The target was an ASCH domain-containing protein from Bacillota, possibly just one domain of the full protein. The site was made mostly of loops, with many charged side chains surrounding a phenylalanine.

Target sequence: MKALNFYSTVYQANLLAAEKRCTIRLGDKRDKYREGDLVWVTYGNRFEPRQKLFTAVIDRVVVKPLGQLTAAELAAEDPNLKSPGELAGFLERIYDRPVSLDETVSAVFFSRVLE

The starting design was a helical minibinder of 94 residues: QILRVKLDESKVEELLDTVFNKTKRGDIGFIKKRVKEVYKSVEKNGYTVEQVKEMFKEILEESPVKYSEKEIESLASLMLDIFVKEAKEAAARQ

Here is the predicted structure of the unmutated complex.
């Protein structure tokens, strides 16, 4: 089973409440996450054991340069994000590397499936 | 089979330099940093070779250099071969 893993404890609460329905990842993820796929939504540190929170279905994947993300797409990731530049800064901290507005990202939309 | 060993990070870094030639890829520093994180987790938790290979694929997917799906598979397999070789040598010294 493929997984969408999340690092932040803040997202854990939002994910369980079904308030977070999009994650924006570096790269073109269309081959990894395809519309209609079932995935596990998990929480845990990079390269550490991870906790399954729930099962989700992939609703759609939008691939575009980071700087072309719409306000709606940013808000779907995190309502507090005001610009692509803020997301770039956040991703730089997560991935510990430079992230430019020209970099390809994937906005992965998902819905919790009742189990 | 579970891999749980303490690896010689300097030897593995040298082999990664050979595989990821800095002048052609531009991401070897990123790769090495993430591989060190995998090593620390393997020593602490222990993982199957398949799990370690998936961790290497994740590193390549997150790299500032874009890799095709075919490149990710082949590079992750090569990284795994290096890792397994060094794990066997480390186990023999313990």
């Amino acid at each position: 089973m493929k997984a969408l893993n999340f690092y932040s404890t803040v997202y854990q609460a939002n994910l369980l409440a079904a308030e977070k329905r999009c994650t924006i990842r570096l790269g073109d993820k269309r081959d990894k996450y395809r519309e209609g796929d079932l995935v596990w939504v998990t929480y845990g540190n990079r390269f550490e054991p991870r906790q399954k929170l729930f099962t989700a279905v992939i609703d759609r994947v939008v691939v575009k340069p980071l700087g072309q993300l719409t306000a709606a797409e940013l808000a779907a990731e995190d309502p507090n994000l005001k610009s692509p530049g803020e997301l770039a800064g956040f991703l730089e901290r997560i991935y510990d590397r430079p992230v430019s507005l020209d970099e390809t990202v994937s906005a992965v939309f998902f819905s919790r499936v009742l189990e | 089979q579970i891999l749980r060993v303490k690896l010689d990070e300097s030897k593995v870094e040298e082999l990664l330099d050979t595989v990821f030639n800095k002048t052609k890829r531009g991401d070897i520093g990123f790769i090495k940093k993430r591989v060190k994180e995998v090593y620390k987790s393997v020593e602490k938790n222990g993982y199957t070779v398949e799990q370690v290979k998936e961790m290497f694929k994740e590193i390549l997917e997150e790299s500032p250099v874009k890799y095709s799906e075919k490149e990710i598979e082949s590079l992750a397999s090569l990284m795994l071969d290096i890792f397994v070789k060094e794990a066997k040598e480390a186990a023999a010294r313990q």

Every structure and outcome here was computed rather than measured, so each is best read as a plausible guess.

At the start, the binder's second and third helices gathered around target F47, while its charged residues paired with target K29, K32, R46, R50 and D96. Each variant was built on the best design so far, and its mutations were kept only if it ranked higher.

The first variant combined F30->M and R34->Y, and was predicted to bind more weakly. In helix 2, binder F30 had rested against target R97, while R34 had lain against target R46 and F47 and hydrogen-bonded to the backbone of Y95. The variant could not be placed reliably on the target, and either mutation may have been responsible.

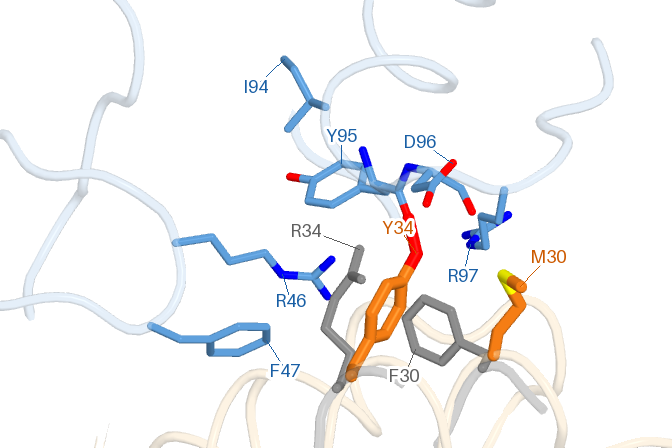
Binder R34->Y and F30->M near target R46, F47, Y95 and R97, with old side chains in gray, new ones in orange and target residues in blue. Here and below, any dashes link polar atoms that lie close in one sampled model; some don't hold up in repeat predictions, and the text doesn't count them.

With M55->Y and E62->L in helix 3, predicted affinity stayed about level. The tyrosine touched target F47, as the methionine had. The leucine gave up a salt bridge to target R46 but kept contact with Y95 and reached L26. Binder E37 took over the pairing with R46, which may have offset the loss.

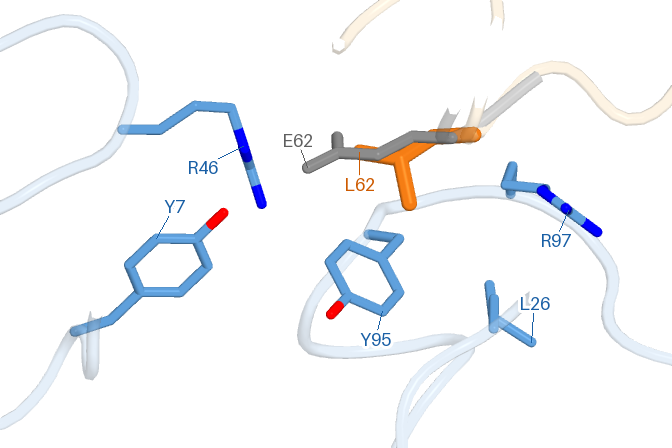
Binder E62->L among target Y7, L26, R46, Y95 and R97.

Next came N45->Y in helix 2, which ranked higher and became the best design so far. The asparagine had hydrogen-bonded to target E48 and touched P49, whereas the tyrosine lay against both. A broad ring covering this loop apparently offered more than the small polar side chain's hydrogen bond.

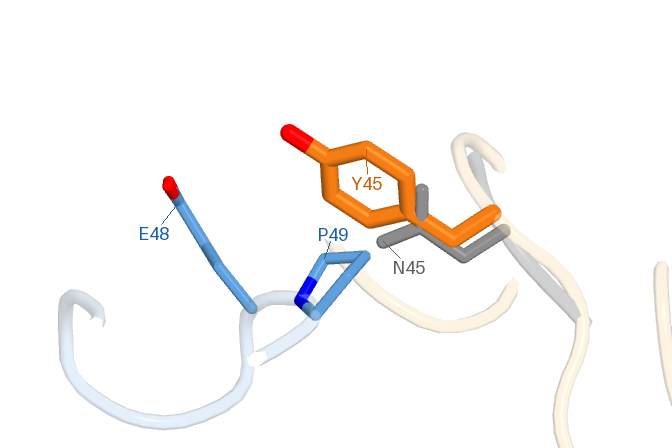
Binder N45->Y beside target E48 and P49.

E69->Q, in helix 4, left the ranking essentially unchanged. It removed a negative charge near target D31, but the glutamine hardly reached that residue. Any repulsion there was probably mild.

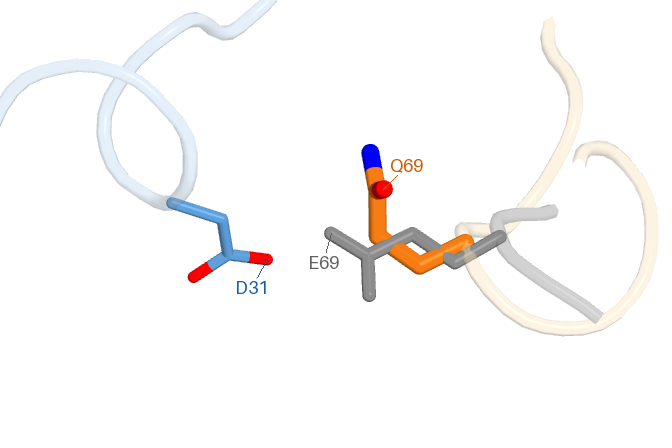
Binder E69->Q beside target D31.

Predicted affinity fell sharply with Y45->A. The ring that had covered target E48 and P49 was cut back to a methyl group, and no dependable binding arrangement emerged. As a lone mutation, this was good evidence that the ring helped seat the binder.

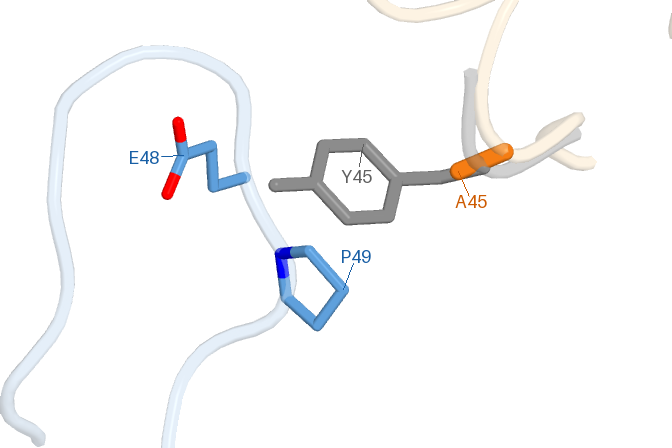
Binder Y45->A beside target E48 and P49.

Pairing Y45->N with E58->S produced a variant that ranked far lower. It removed both that ring and a helix 3 glutamate that had hydrogen-bonded to target Y7 and formed a salt bridge with R50. The binder's placement became uncertain. Since the starting design had docked with N45, the serine may have added to the damage.

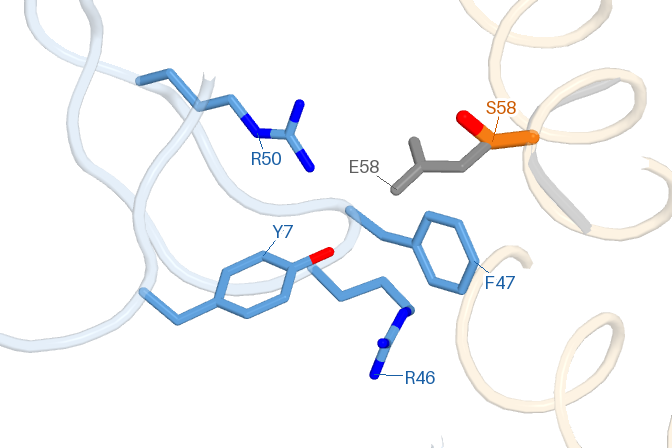
Binder E58->S, laid onto the earlier design's pose, near target Y7, R46, F47 and R50.

On its own, E58->Q made little difference to predicted binding. Glutamine lost the salt bridge to target R50 but kept the hydrogen bond to Y7. This suggested that the charge was dispensable when the side chain retained its length and polarity.

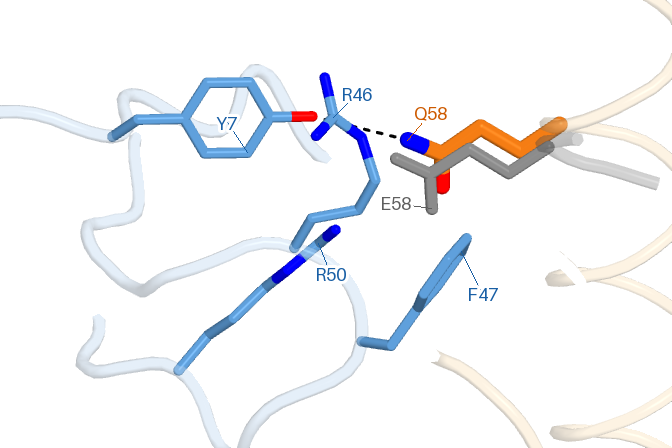
Binder E58->Q near target Y7, R46, F47 and R50.

Together, R34->E and P64->D were predicted to destabilize the complex. Binder R34 had sat close to target R46, another positive charge, and glutamate turned that into a salt bridge. But it surrendered the contact with target F47 and the hydrogen bond to the Y95 backbone. In the loop after helix 3, the aspartate only grazed target R97, where proline had packed. The new charge pair seemingly could not cover these losses.

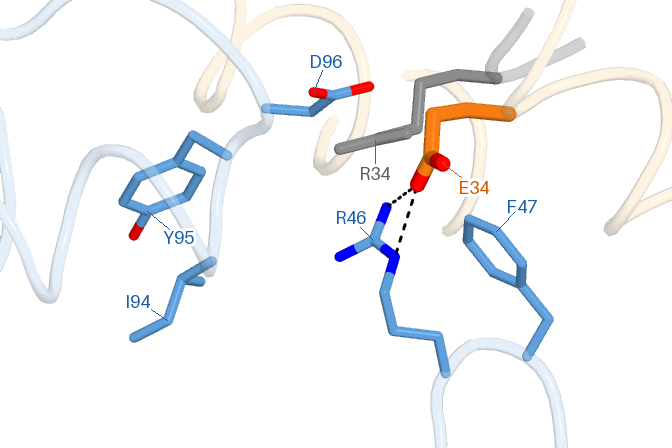
Binder R34->E near target R46, F47 and Y95.

The modelled interface deteriorated badly with R34->M and Y45->V. Methionine could not donate arginine's hydrogen bond to target Y95, and valine had much less surface than tyrosine to offer target E48 and P49. With no trustworthy placement for the variant, these remained only plausible causes.

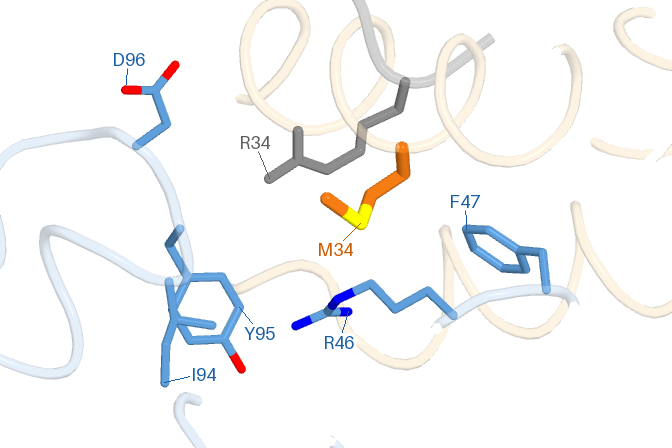
Binder R34->M near target R46, F47 and Y95.

F30->M with V38->K was predicted to bind much more weakly. Binder F30 had touched target R97 and V38 had touched target F47, but where their replacements lay was unclear. A charged lysine probably suited the nonpolar surroundings of F47 poorly, although F30->M had also been part of an earlier setback and was never tested alone.

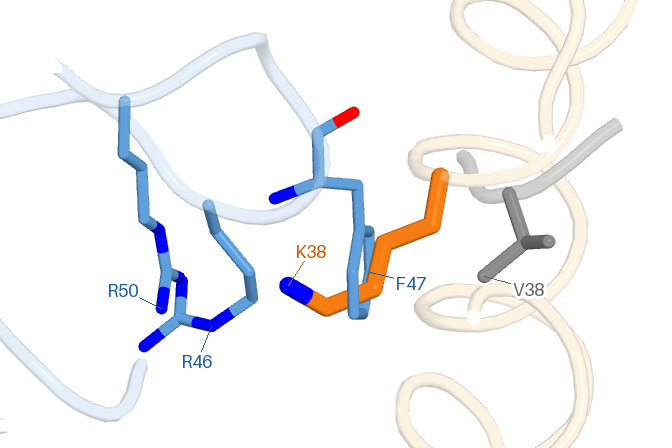
Binder V38->K, laid onto the earlier design's pose, near target R46, F47 and R50.

A variant carrying E58->Y and E62->M ranked lower. The tyrosine kept the hydrogen bond to target Y7 and leaned on R46 and F47, while the methionine touched target L26 and Y95. The glutamates' salt bridges to target R50 and R46 disappeared, though binder E37 again paired with R46. Each charge had been removed before without an overall cost, so perhaps losing both was too much, or these particular replacements fitted less well.

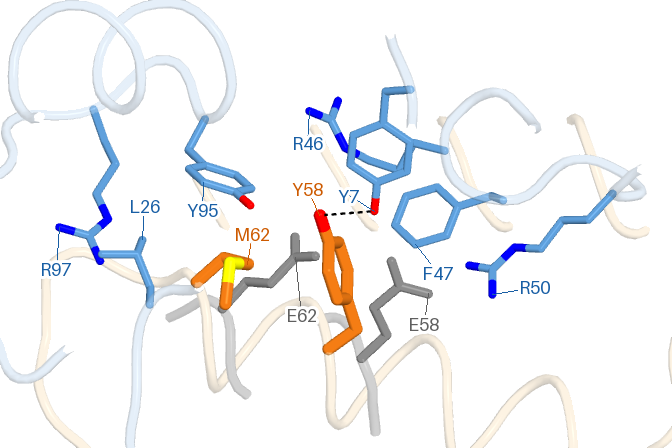
Binder E62->M and E58->Y among target Y7, L26, R46, F47, R50 and Y95.

When R34->M was combined with Y45->N, predicted affinity dropped steeply. The methionine still touched target R46 but lacked arginine's contacts with F47 and the Y95 backbone. The asparagine found no lasting partner. Helix 2 thus appeared to loosen at both positions, though their shares of the loss could not be separated.

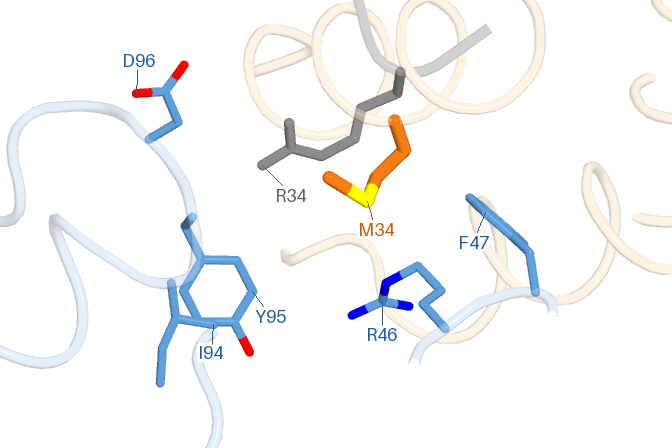
Binder R34->M with target R46, F47, I94, Y95 and D96.

The loop mutation S63->N ranked about the same as the best design so far. Serine and asparagine each merely brushed target R97, so the swap changed little at the interface.

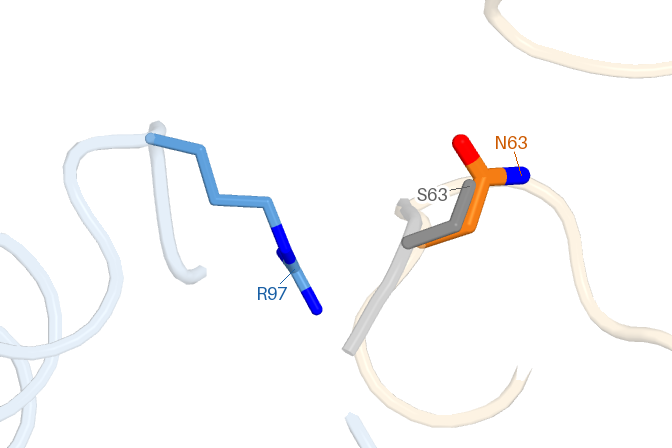
Binder S63->N beside target R97.

K11->V and Y47->F were predicted to stabilize the complex, and both were carried forward. The binder's Y47, in the loop after helix 2, had hydrogen-bonded to the backbone of the target's F47. Without the hydroxyl, its ring settled against target E48 and P49, which binder Y45 also covered. Binder K66 gained a contact with target E103 as well. Position 11, in helix 1, made no consistent contact before or after, so the ring was the likelier contributor, though it was not tested separately.

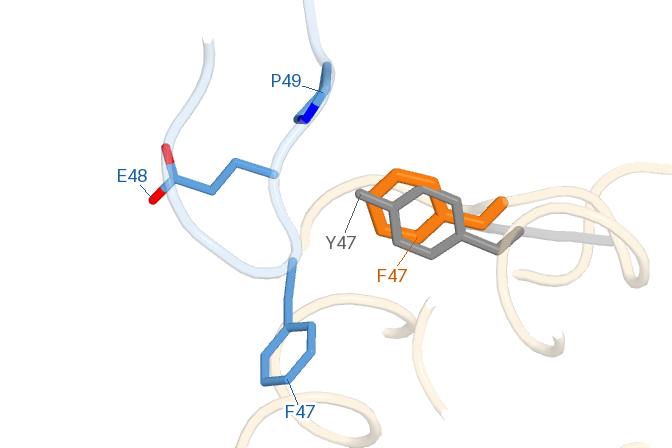
Binder Y47->F beside target F47, E48 and P49.

With V49->E and M55->F in helix 3, the modelled interface improved, giving a new best design so far. Binder position 49 had no regular contact with the target in either form. At position 55, phenylalanine replaced methionine against target F47, and a rigid ring may have fitted more snugly. Tyrosine there had brought no net gain alongside E62->L, however, and the contacts alone did not explain the improvement.

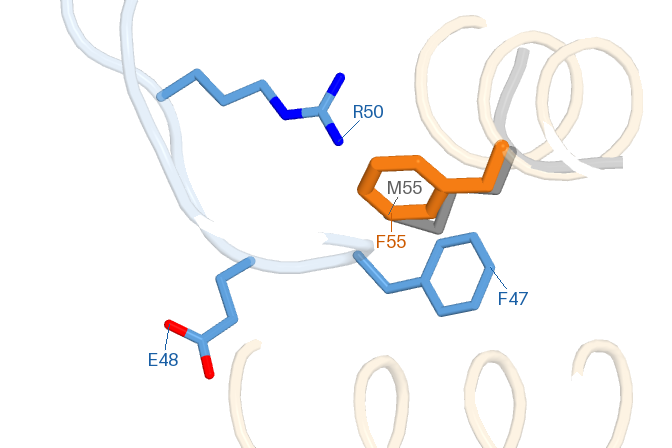
Binder M55->F near target F47, E48 and R50.

The combination of R34->I and E61->D ranked far lower. Isoleucine still touched target F47 but lost R46 and the hydrogen bond to Y95. In helix 3, the shorter aspartate kept the salt bridge to target K29 but lost the one to K32. A backbone hydrogen bond from binder S63 to target R97 also vanished. Reduced reach at either mutated position could have been the cause.

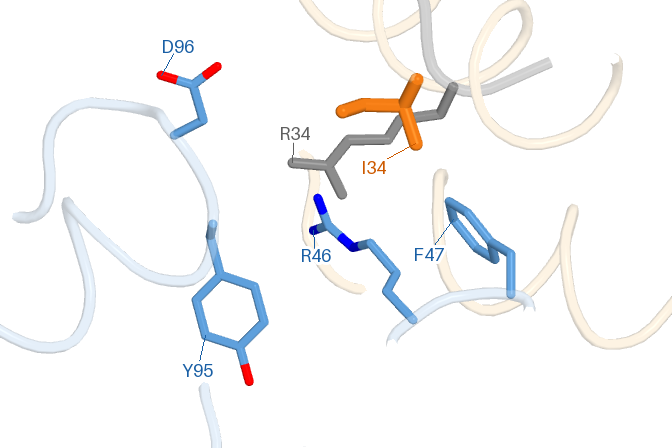
Binder R34->I near target R46, F47, Y95 and D96.

The best design overall carried K11->V, N45->Y, Y47->F, V49->E and M55->F. It ranked far higher than the start, and its interface was predicted with confidence.

Final sequence: QILRVKLDESVVEELLDTVFNKTKRGDIGFIKKRVKEVYKSVEKYGFTEEQVKEFFKEILEESPVKYSEKEIESLASLMLDIFVKEAKEAAARQ

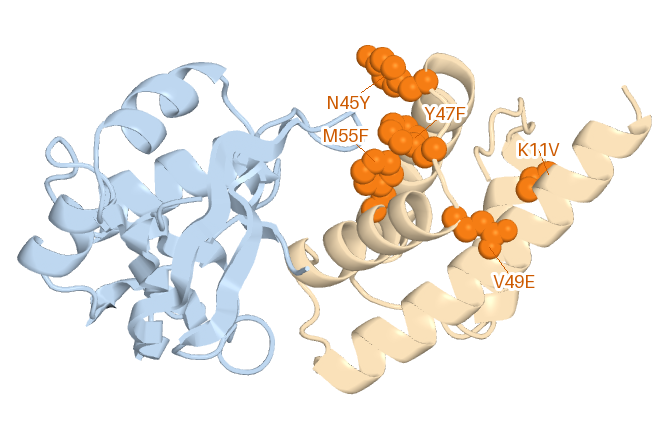
The final complex, with the target in pale blue, the binder in pale orange and the side chains that differ from the start as orange spheres.

The predictions favored a binder that enclosed target F47 and covered neighboring E48 and P49 with aromatic rings. Binder V38, F55 and I59 supplied the nonpolar enclosure, helped by E37 and S41, while binder Y45 and F47 supplied the cover. They also favored arginine at binder position 34, which could both pack against the target and hydrogen-bond to the Y95 backbone despite a nearby positive charge. Every variant that replaced it ranked lower, although each carried a second mutation.

Around this center, the favored design used glutamates at 54, 58, 61 and 62 to meet the target's lysines and arginines, K33 to pair with target D96, and F30 and P64 to rest on target R97. The clearest thing to avoid was a small side chain at binder position 45. Paired mutations also cautioned against a charge at 38, methionine at 30, a shorter acid at 61, or losing the acids at 58 and 62 together.